# Redesigning a nanobody against a YoeB-family toxin, swap by swap

The target is a putative mRNA interferase YoeB from Bacteroidota, a member of a family of bacterial toxins that cut mRNA. The binder is a nanobody of 122 residues. Each round makes one or more swaps in the best design so far, the parent sequence. Structures and binding verdicts alike are computed, not measured, so whether any design really binds is unknown.

Target sequence: MTYNIFVSPIAENDIIRHKKDGQVKIVKKIDQLFSDIENNPFKGIGKPEQLNWYKLSRDSLEMWSRRIDKKHRLIYEVNRESGMVKILSAYGHYDDK

Starting design: QVQLQESGGGLVQAGGSLRLSCAASGSISSTSTTGWYRQAPGKEREFVATIGRIISAYYADSVKGRFTISRDNAKNTVYLQMNSLKPEDTAVYYCAVNEIVDPETDEEKDYWGQGTQVTVSS

The two are predicted to dock like this:
Amino acid sequence: MTYNIFVSPIAENDIIRHKKDGQVKIVKKIDQLFSDIENNPFKGIGKPEQLNWYKLSRDSLEMWSRRIDKKHRLIYEVNRESGMVKILSAYGHYDDK
Amino acid sequence: QVQLQESGGGLVQAGGSLRLSCAASGSISSTSTTGWYRQAPGKEREFVATIGRIISAYYADSVKGRFTISRDNAKNTVYLQMNSLKPEDTAVYYCAVNEIVDPETDEEKDYWGQGTQVTVSS
Repeated sequence: MTYNIFVSPIAENDIIRHKKDGQVKIVKKIDQLFSDIENNPFKGIGKPEQLNWYKLSRDSLEMWSRRIDKKHRLIYEVNRESGMVKILSAYGHYDDK
Repeated sequence: QVQLQESGGGLVQAGGSLRLSCAASGSISSTSTTGWYRQAPGKEREFVATIGRIISAYYADSVKGRFTISRDNAKNTVYLQMNSLKPEDTAVYYCAVNEIVDPETDEEKDYWGQGTQVTVSS
């Protein structure tokens, strides 16, 4: 089952920042990550990692990250019931909380 | 393995238009991206445009508004429409495909075409 990707306004602005900064490789990598996440949000490129520092929602929500490069991570939320992936962030490194 | 064949280069007067084609043969993975690069004599190769599977097209500032990248998935072909050409656009234009060949290490492989000469006369 392929997943449908929704890019949040925050993540969309993050991608625009990379474009404005002339970061060709980052923009290409994000597109590659999106394509791979559509096929399988849990395995693939970018060293997928479930973020366990949040409690998981009872409604099948899981938070995941993939590596864009040394500085940046792609943070996304997977809903197994709906088959939806919401891209939450595409800039910076997430904080440990 | 991917092989790339470019076409559509040539000589054109300033203000004119050309359309470059990049036909890909072989298997292209879902994680691949395709782009155009160019190299003028005595200069380093520079980025021109890229088109992904999901993210909209992205252009170098020097060509934005004049060049358009597009894709025909049925033909495995990517195009570069070049309008309002200037003498500074004179270069060998290369098509490139980047794909990730090992998801464990994110190892990449680049495939390049042989290049097509574009010459813009004043």

Residues are numbered sequentially along each chain. In the predicted complex, the nanobody sits on the target's helices, mostly between Ile15 and Asn39, and reaches a loop at Gly44 to Lys47. That surface mixes greasy patches (Val24, Val27, Phe34, Ile45) with many charges, especially lysines.

All three binder loops take part. In CDR1, Thr31 and Thr33 lie near the target's Gln32. In CDR2, Ile54 and Ile55 cover Phe34, while Tyr58 reaches Lys19 and Val24. In CDR3, Ile100 and Pro103 rest on Ile45, and Asp106 forms a salt bridge with Lys29.

## Round 1: I54F and P103K

This round swaps one residue in CDR2 (I54F) and one in CDR3 (P103K). With both in place, the binder plausibly binds the target better, and the pair is carried forward. Ile54 touched the target's Phe34 and Glu38; Phe54 keeps both and adds Ile5 and Ser35. Pro103 sat on Gly44 and Ile45; Lys103 stays there and gains a salt bridge with Asp36. A larger aromatic side chain and a well-placed positive charge could both help, but the round can't separate them.

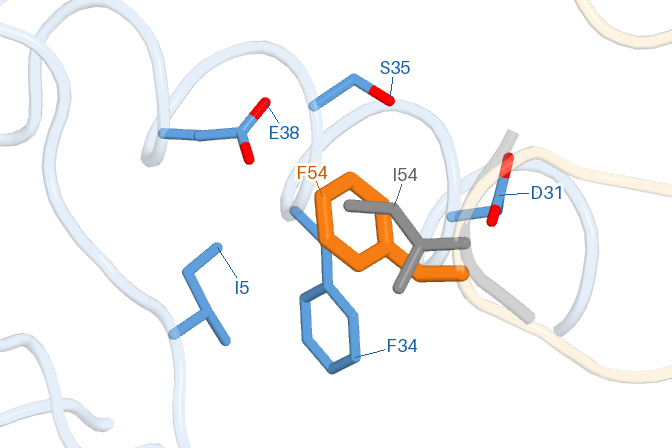
Close-up of I54F, with the old side chain in gray, the new one in orange and the target's Ile5, Asp31, Phe34, Ser35 and Glu38 in blue. These views use one predicted model apiece and draw its polar contacts as dashes; only those that persist from model to model count as bonds in the text.

## Round 2: A57P

A57P changes a small residue late in CDR2. If it is introduced into the binder, binding to the target is predicted to improve, so Pro57 joins the parent sequence. Both Ala57 and Pro57 only graze the target's Lys19. Nearby, the binder's Ile55 picks up contacts with Val27 and Ile30, but the contacts don't really explain the gain.

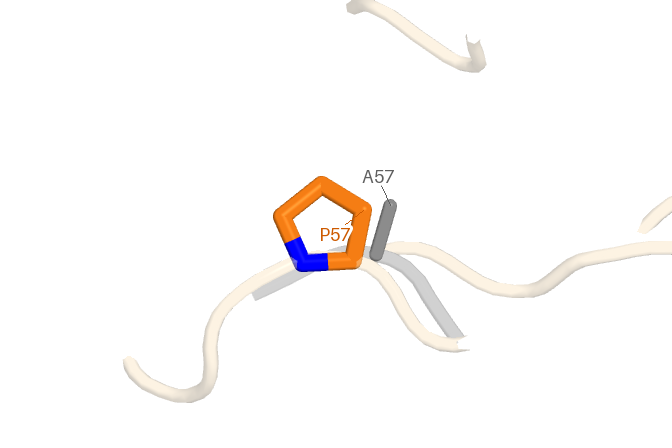
Close-up of A57P, where no target residue is close enough to be drawn.

## Round 3: F54I, N98D and E99P

Here F54I returns CDR2 position 54 to its starting residue, while N98D and E99P alter CDR3. In the event of all three, affinity for the target will probably decrease, and by a large margin; the parent stays. In the parent, Phe54 covers the target's Phe34 and its neighbors, and Asn98 hydrogen-bonds to Gln32. The model doesn't settle on a reliable placement for the new residues, so their contacts can't say which swap does the harm.

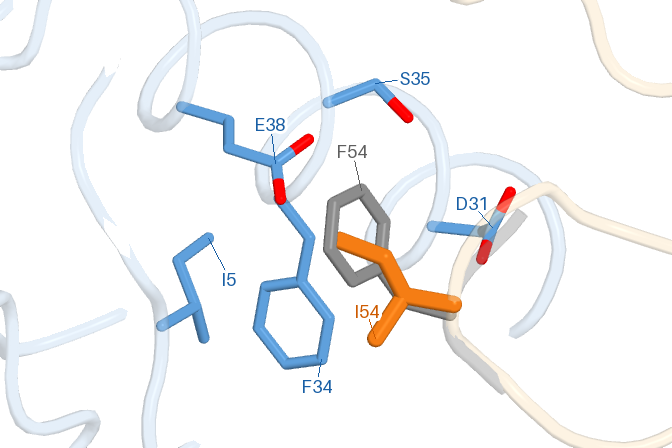
Close-up of F54I, with the target's Ile5, Asp31, Phe34, Ser35 and Glu38.

## Round 4: S56T and D106Q

S56T is a small change in CDR2, and D106Q removes a negative charge from CDR3. Binding is predicted to deteriorate sharply versus the parent sequence, which is kept. Thr56 keeps a side-chain hydrogen bond to the target's Lys19 but loses the backbone one. Gln106 still reaches Gly46 and Ile45, but being neutral it can't form Asp106's salt bridge with Lys29. The binder's Glu108 picks up that lysine instead, so the contacts explain the size of the drop only in part.

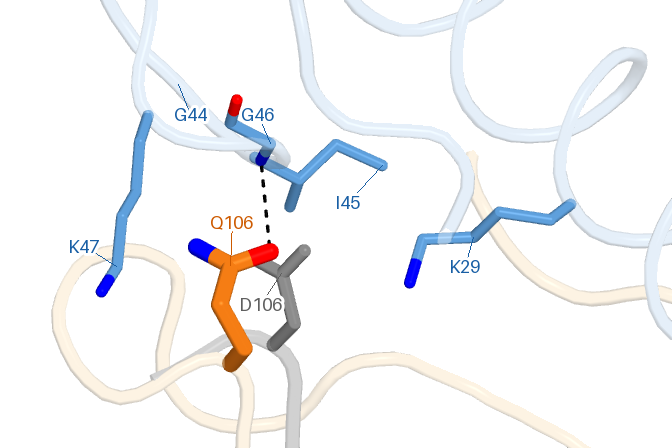
Close-up of D106Q, with the target's Lys29, Gly44, Ile45, Gly46 and Lys47.

## Round 5: K103D

K103D reverses the charge at a CDR3 position, with nothing else changed. With it in place, the binder plausibly binds the target worse, and the parent stands. Lys103 pairs with the target's Asp36 and rests on Gly44 and Ile45; Asp103 keeps only Gly44. A likely reason is charge: a negative residue can't pair with Asp36 and would tend to be repelled by it.

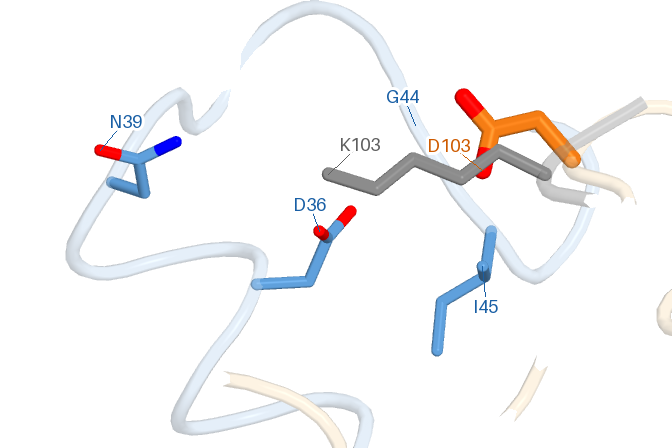
Close-up of K103D, with the target's Asp36, Asn39, Gly44 and Ile45.

## Round 6: T31Q, F54K and K103W

This round touches all three loops: T31Q in CDR1, F54K in CDR2 and K103W in CDR3. If they are introduced together, binding to the target is predicted to weaken greatly, so none is kept. Gln31 holds its neighbors and adds a hydrogen bond to the target's Asp36. Lys54 forms a salt bridge with Glu38 but loses Ile5. Trp103 swings toward Lys29, Leu33 and Ile45, giving up Asp36. New contacts evidently don't guarantee a better prediction; one possible cost is a charged Lys54 where an aromatic ring had covered Phe34.

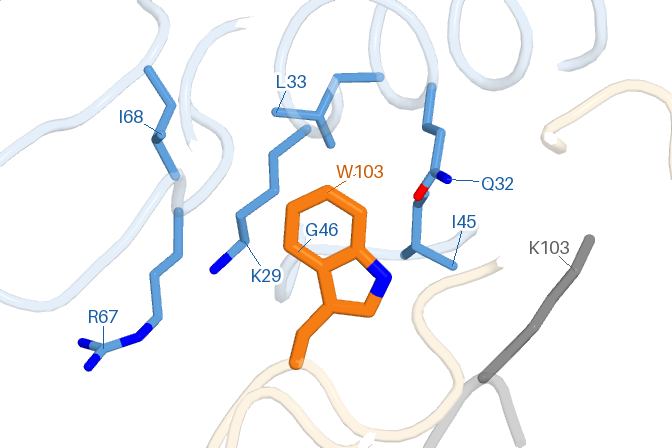
Close-up of K103W, with the old binder laid onto the new pose and the target's Lys29, Gln32, Leu33, Ile45, Gly46, Arg67 and Ile68.

## Round 7: G52T, S56T and D106L

G52T and S56T both fall in CDR2, and D106L puts a greasy residue in CDR3. In the event of these swaps, affinity for the target will probably decrease, again by a lot, and the parent remains. Thr52 gains contact with the target's Asp31, yet the binder's Ile55 loses its backbone hydrogen bond there. Leu106 still touches Ile45 and Gly46 but can't pair with Lys29, a plausible part of the loss. Glu108 again reaches that lysine, and the three swaps remain unseparated.

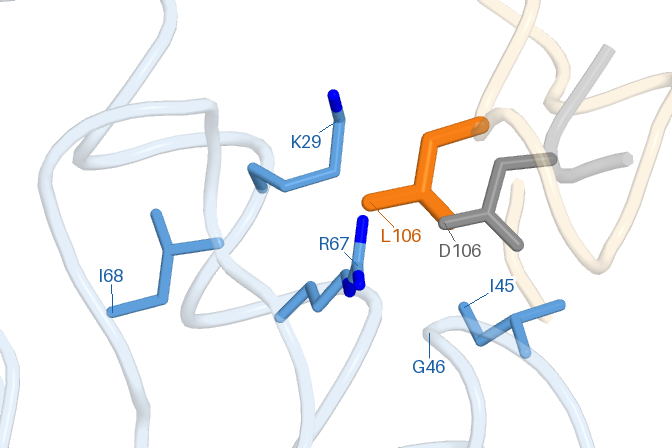
Close-up of D106L, with the target's Lys29, Ile45, Gly46, Arg67 and Ile68.

## Round 8: D110T

D110T replaces a charged residue near the end of CDR3. Binding is predicted to hold steady versus the parent sequence, which is left unchanged. Neither Asp110 nor Thr110 makes a steady contact with the target, which probably explains why so little happens.

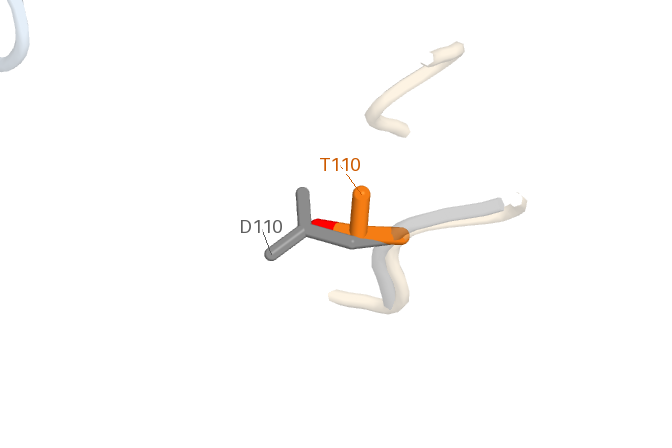
Close-up of D110T, where no target residue is close enough to be drawn.

## Round 9: I55V

I55V trims a greasy CDR2 side chain slightly. With it in place, the binder plausibly binds the target about the same, and Ile55 stays in the parent. Val55 keeps the target's Ile15, Asp31 and Phe34, along with the backbone hydrogen bond to Asp31, while losing Val27 and Ile30. Valine is smaller but still greasy, which may be enough here.

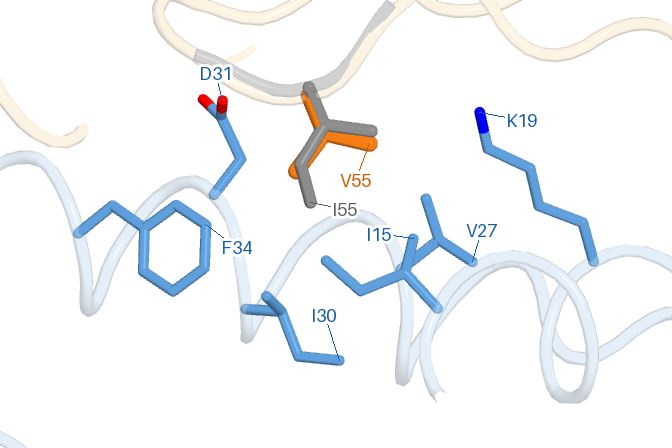
Close-up of I55V, with the target's Ile15, Lys19, Val27, Ile30, Asp31 and Phe34.

## Round 10: K103Y and D106Q

Both swaps are in CDR3: K103Y and D106Q. If they are introduced, binding to the target is predicted to weaken greatly, and the parent is retained. Tyr103 hydrogen-bonds to the target's Asp36 and touches Ile45, but has no positive charge to offer. Gln106 loses the salt bridge with Lys29, which Glu108 takes up once more. Losing two charged partners at once may be the problem, though the round can't weigh one against the other.

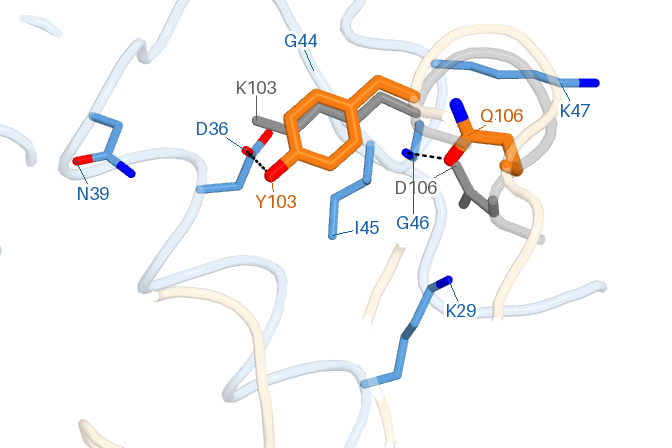
Close-up of K103Y and D106Q, with the target's Lys29, Asp36, Asn39, Gly44, Ile45, Gly46 and Lys47.

## Round 11: S30V, I55F and Y58R

S30V sits in CDR1, while I55F and Y58R sit in CDR2. In the event of all three, affinity for the target will probably decrease by a large margin; the parent stays. Before the swaps, Ser30 bonds through its backbone to the target's Ser35, Ile55 fills a greasy patch, and Tyr58 lies against Lys19 and Val24. The new side chains have no dependable modelled position. Arg58 would bring positive charge near Lys19, a possible but unproven cause.

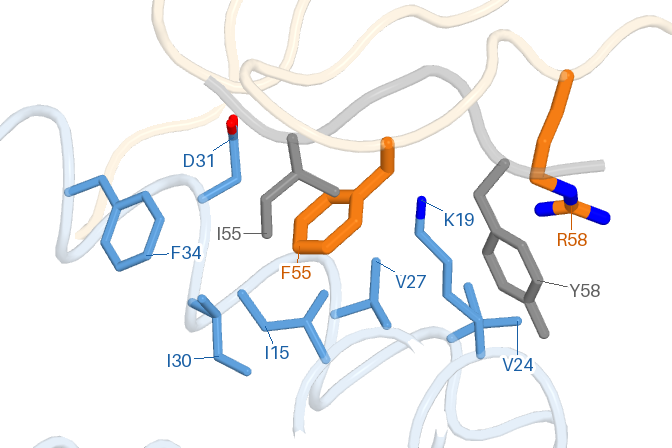
Close-up of I55F and Y58R, with the target's Ile15, Lys19, Val24, Val27, Ile30, Asp31 and Phe34.

## Round 12: I100K

I100K puts a positive charge in the middle of CDR3, on its own. Binding is predicted to deteriorate sharply versus the parent sequence, which carries on. Ile100 rests on the target's Gln32 and Ile45; Lys100 still touches Ile45 but lands close to Lys29. Like charges repel, which probably hurts. The binder's Lys103 also loses its salt bridge with Asp36.

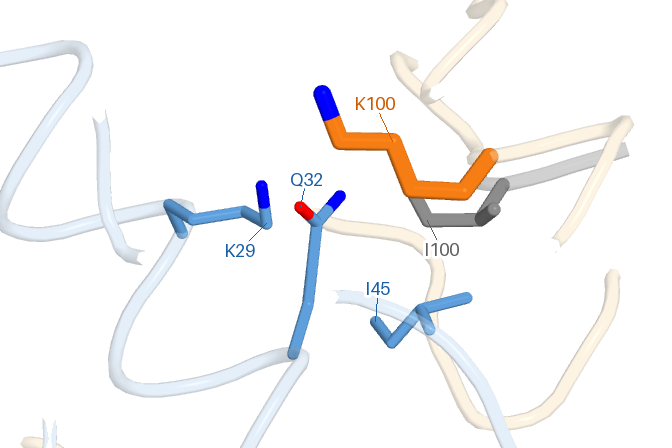
Close-up of I100K, with the target's Lys29, Gln32 and Ile45.

## Round 13: G52R and E104L

G52R adds a long, charged side chain to CDR2, and E104L removes a charge from CDR3. With both in place, the binder plausibly binds the target worse, so the parent holds. Arg52 gains contact with the target's Val27 and Asp31. Leu104, however, loses the backbone hydrogen bond that Glu104 made to Lys47, and the binder's Phe47 and Tyr58 lose contacts too. Trading an acidic residue for a greasy one near a lysine may cost something, but Arg52 could share the blame.

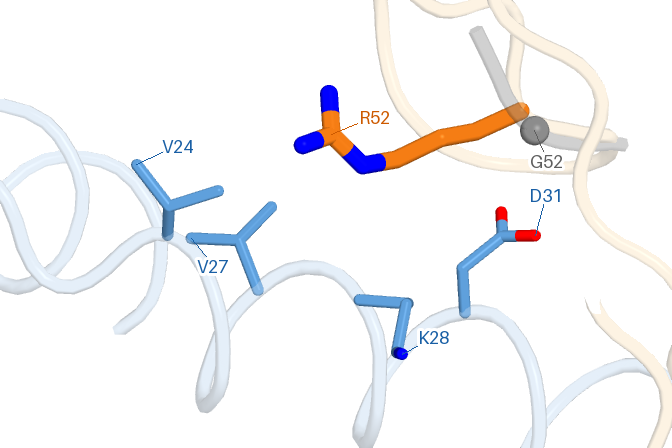
Close-up of G52R, with the target's Val24, Val27, Lys28 and Asp31.

## Round 14: G52P and I100Q

G52P stiffens CDR2, and I100Q makes CDR3 position 100 polar. If both are introduced, binding to the target is predicted to weaken greatly, and neither is kept. Gly52 hardly meets the target, whereas Ile100 covers Gln32 and Ile45. The model gives no trustworthy position for either new residue. A polar Gln100 suits greasy Ile45 less well, but Pro52 may matter just as much.

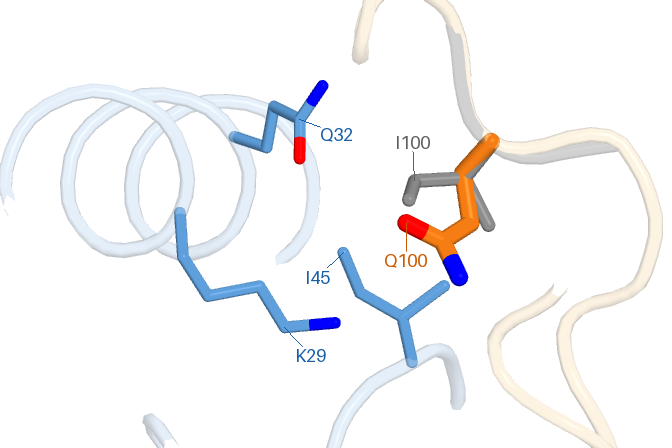
Close-up of I100Q, with the target's Lys29, Gln32 and Ile45.

## Round 15: G52M, I55H and N98Q

G52M and I55H change CDR2, and N98Q lengthens a CDR3 side chain. In the event of these swaps, affinity for the target will probably stay put, and the parent is unchanged. Met52 reaches the target's Lys19, Val27 and Asp31. His55 gives up much of the greasy patch but hydrogen-bonds to Glu12 and Lys19. Gln98 trades Gln32 for Lys28. Gains and losses may roughly cancel.

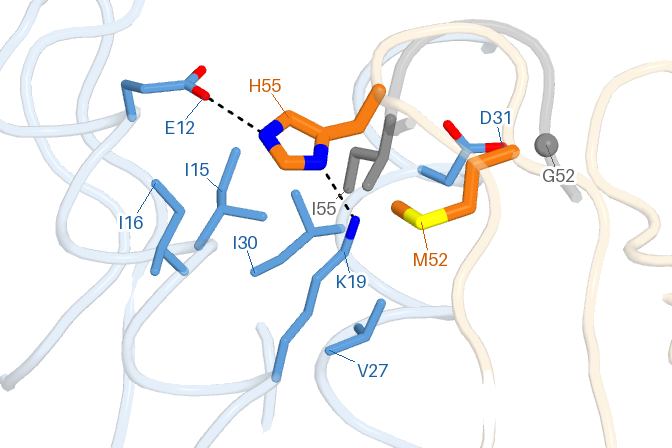
Close-up of I55H and G52M, with the target's Glu12, Ile15, Ile16, Lys19, Val27, Ile30 and Asp31.

## Round 16: T50S, F54I and N98S

T50S and F54I lie in CDR2, N98S in CDR3. Binding is predicted to deteriorate versus the parent sequence, which stays in place. Ile54 keeps only the target's Phe34, losing Ile5, Ser35, Glu38 and the backbone bond to Asp31. Ser98 turns from Gln32 to Lys28. The smaller, non-aromatic Ile54 is a likely contributor, though not an isolated one.

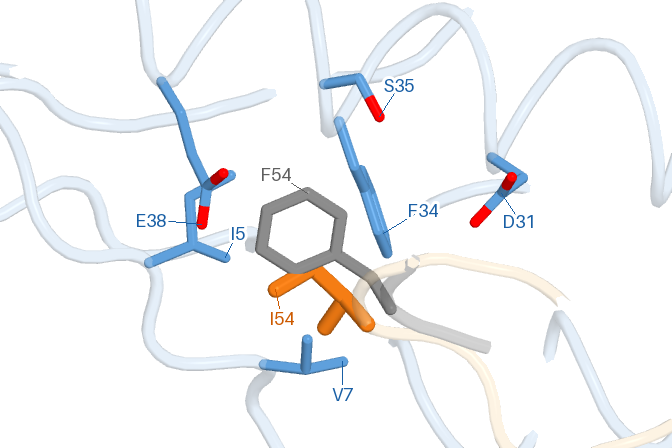
Close-up of F54I, with the target's Ile5, Val7, Asp31, Phe34, Ser35 and Glu38.

## Round 17: G52H, F54Y and I55T

All three swaps, G52H, F54Y and I55T, fall in CDR2. With them in place, the binder plausibly binds the target much worse, and the parent survives. Tyr54 keeps most of Phe54's neighbors and adds a hydrogen bond to the target's Glu38, losing Ile5. Thr55 keeps Ile15 and the backbone bond to Asp31 but drops Val27, Ile30 and Phe34. That lost greasy contact is one candidate cause, since Thr55, unlike His55, finds no new partners.

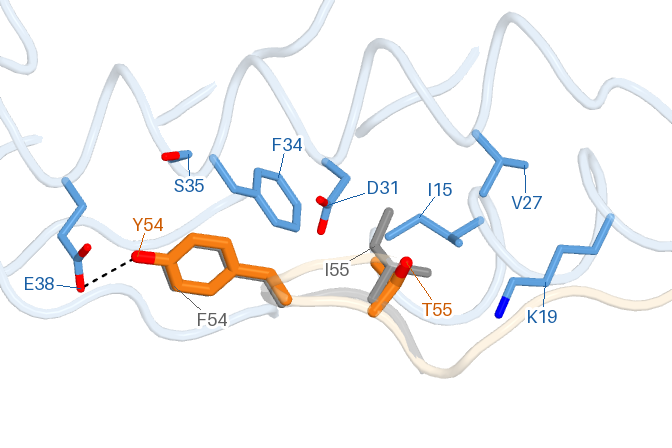
Close-up of F54Y and I55T, with the target's Ile15, Lys19, Val27, Asp31, Phe34, Ser35 and Glu38.

## Round 18: T33V, I55V and Y58S

T33V is in CDR1; I55V and Y58S are in CDR2. If they are introduced together, binding to the target is predicted to improve, and all three enter the parent sequence. Val33 keeps the target's Lys28 and Gln32, and Val55 keeps Val27, Asp31 and Phe34. Ser58 gives up most of Tyr58's contact with Lys19 and Val24, but the binder's Pro57 gains a backbone hydrogen bond to Lys19, and Asn98 one to Lys28. Since I55V alone changed little, the gain probably needs T33V, Y58S or the combination.

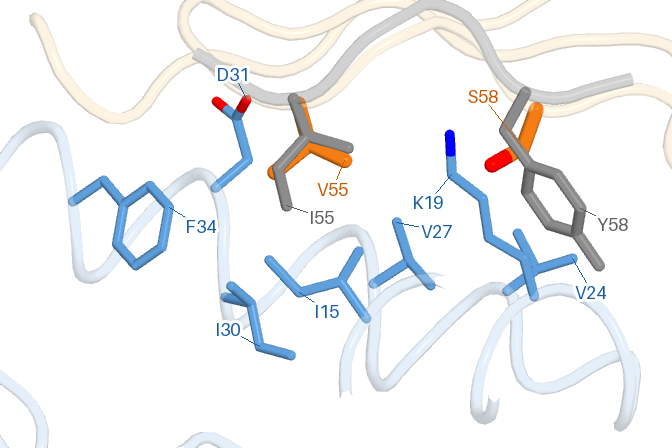
Close-up of I55V and Y58S, with the target's Ile15, Lys19, Val24, Val27, Ile30, Asp31 and Phe34.

## Round 19: S56A

S56A strips a hydroxyl group from CDR2. In the event of this swap, affinity for the target will probably stay put, and Ser56 remains. Ala56 keeps the backbone hydrogen bond to the target's Lys19 and loses only the side-chain one, which therefore seems to add little.

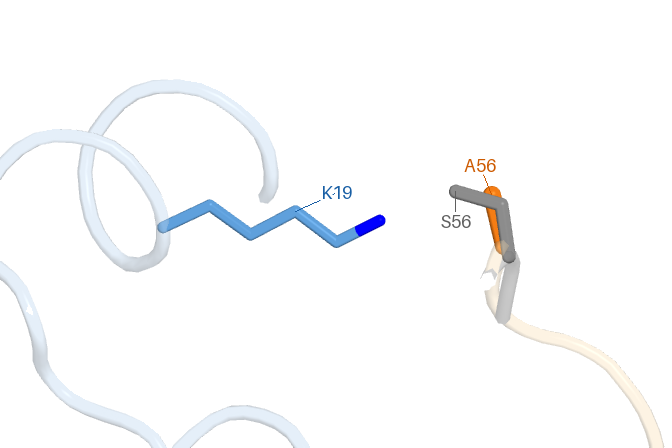
Close-up of S56A, with the target's Lys19.

## The best design

The best design is the parent that emerged from round 18. It carries T33V, I54F, I55V, A57P, Y58S and P103K, and is predicted to bind far better than the starting design.

Final design: QVQLQESGGGLVQAGGSLRLSCAASGSISSTSVTGWYRQAPGKEREFVATIGRFVSPSYADSVKGRFTISRDNAKNTVYLQMNSLKPEDTAVYYCAVNEIVDKETDEEKDYWGQGTQVTVSS

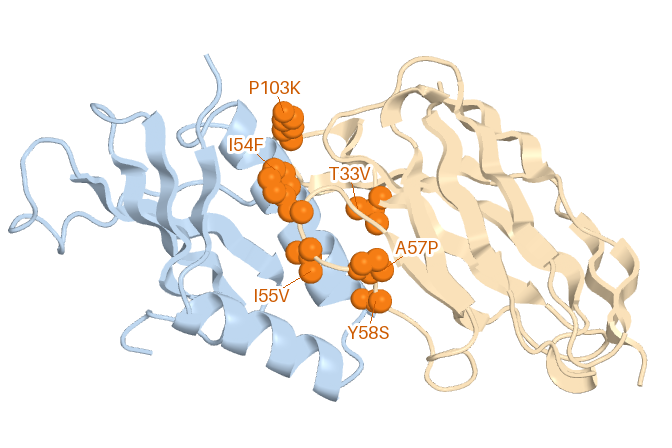
The whole final complex, with the target in pale blue, the binder in pale orange and the side chains that differ from the start as orange spheres.

## What this target wants from a binder

The predictions favor a greasy CDR2 tip. Position 54 does best with Phe against the target's Phe34; Ile, Lys and Tyr there all appear in losing rounds, though always with other swaps. Position 55 accepts Ile or Val, and His was tolerated in company. Pro57 helps on its own, while Ser56's side chain looks dispensable.

In CDR3, position 100 should stay greasy over Ile45: Lys alone is costly, and Gln fell in a mixed round. Position 103 favors Lys, facing Asp36, and Asp is the charge to avoid. Position 106 favors Asp, near Lys29; Gln and Leu lost every time, but never alone.

Val33 and Ser58 are favored as part of a set, not proven singly. The broad advice is to match the target's lysines with acids, keep extra positive charge away from Lys29, and cover Phe34 and Ile45 with greasy side chains. A longer list of contacts, as round 6 shows, is no promise of stronger predicted binding.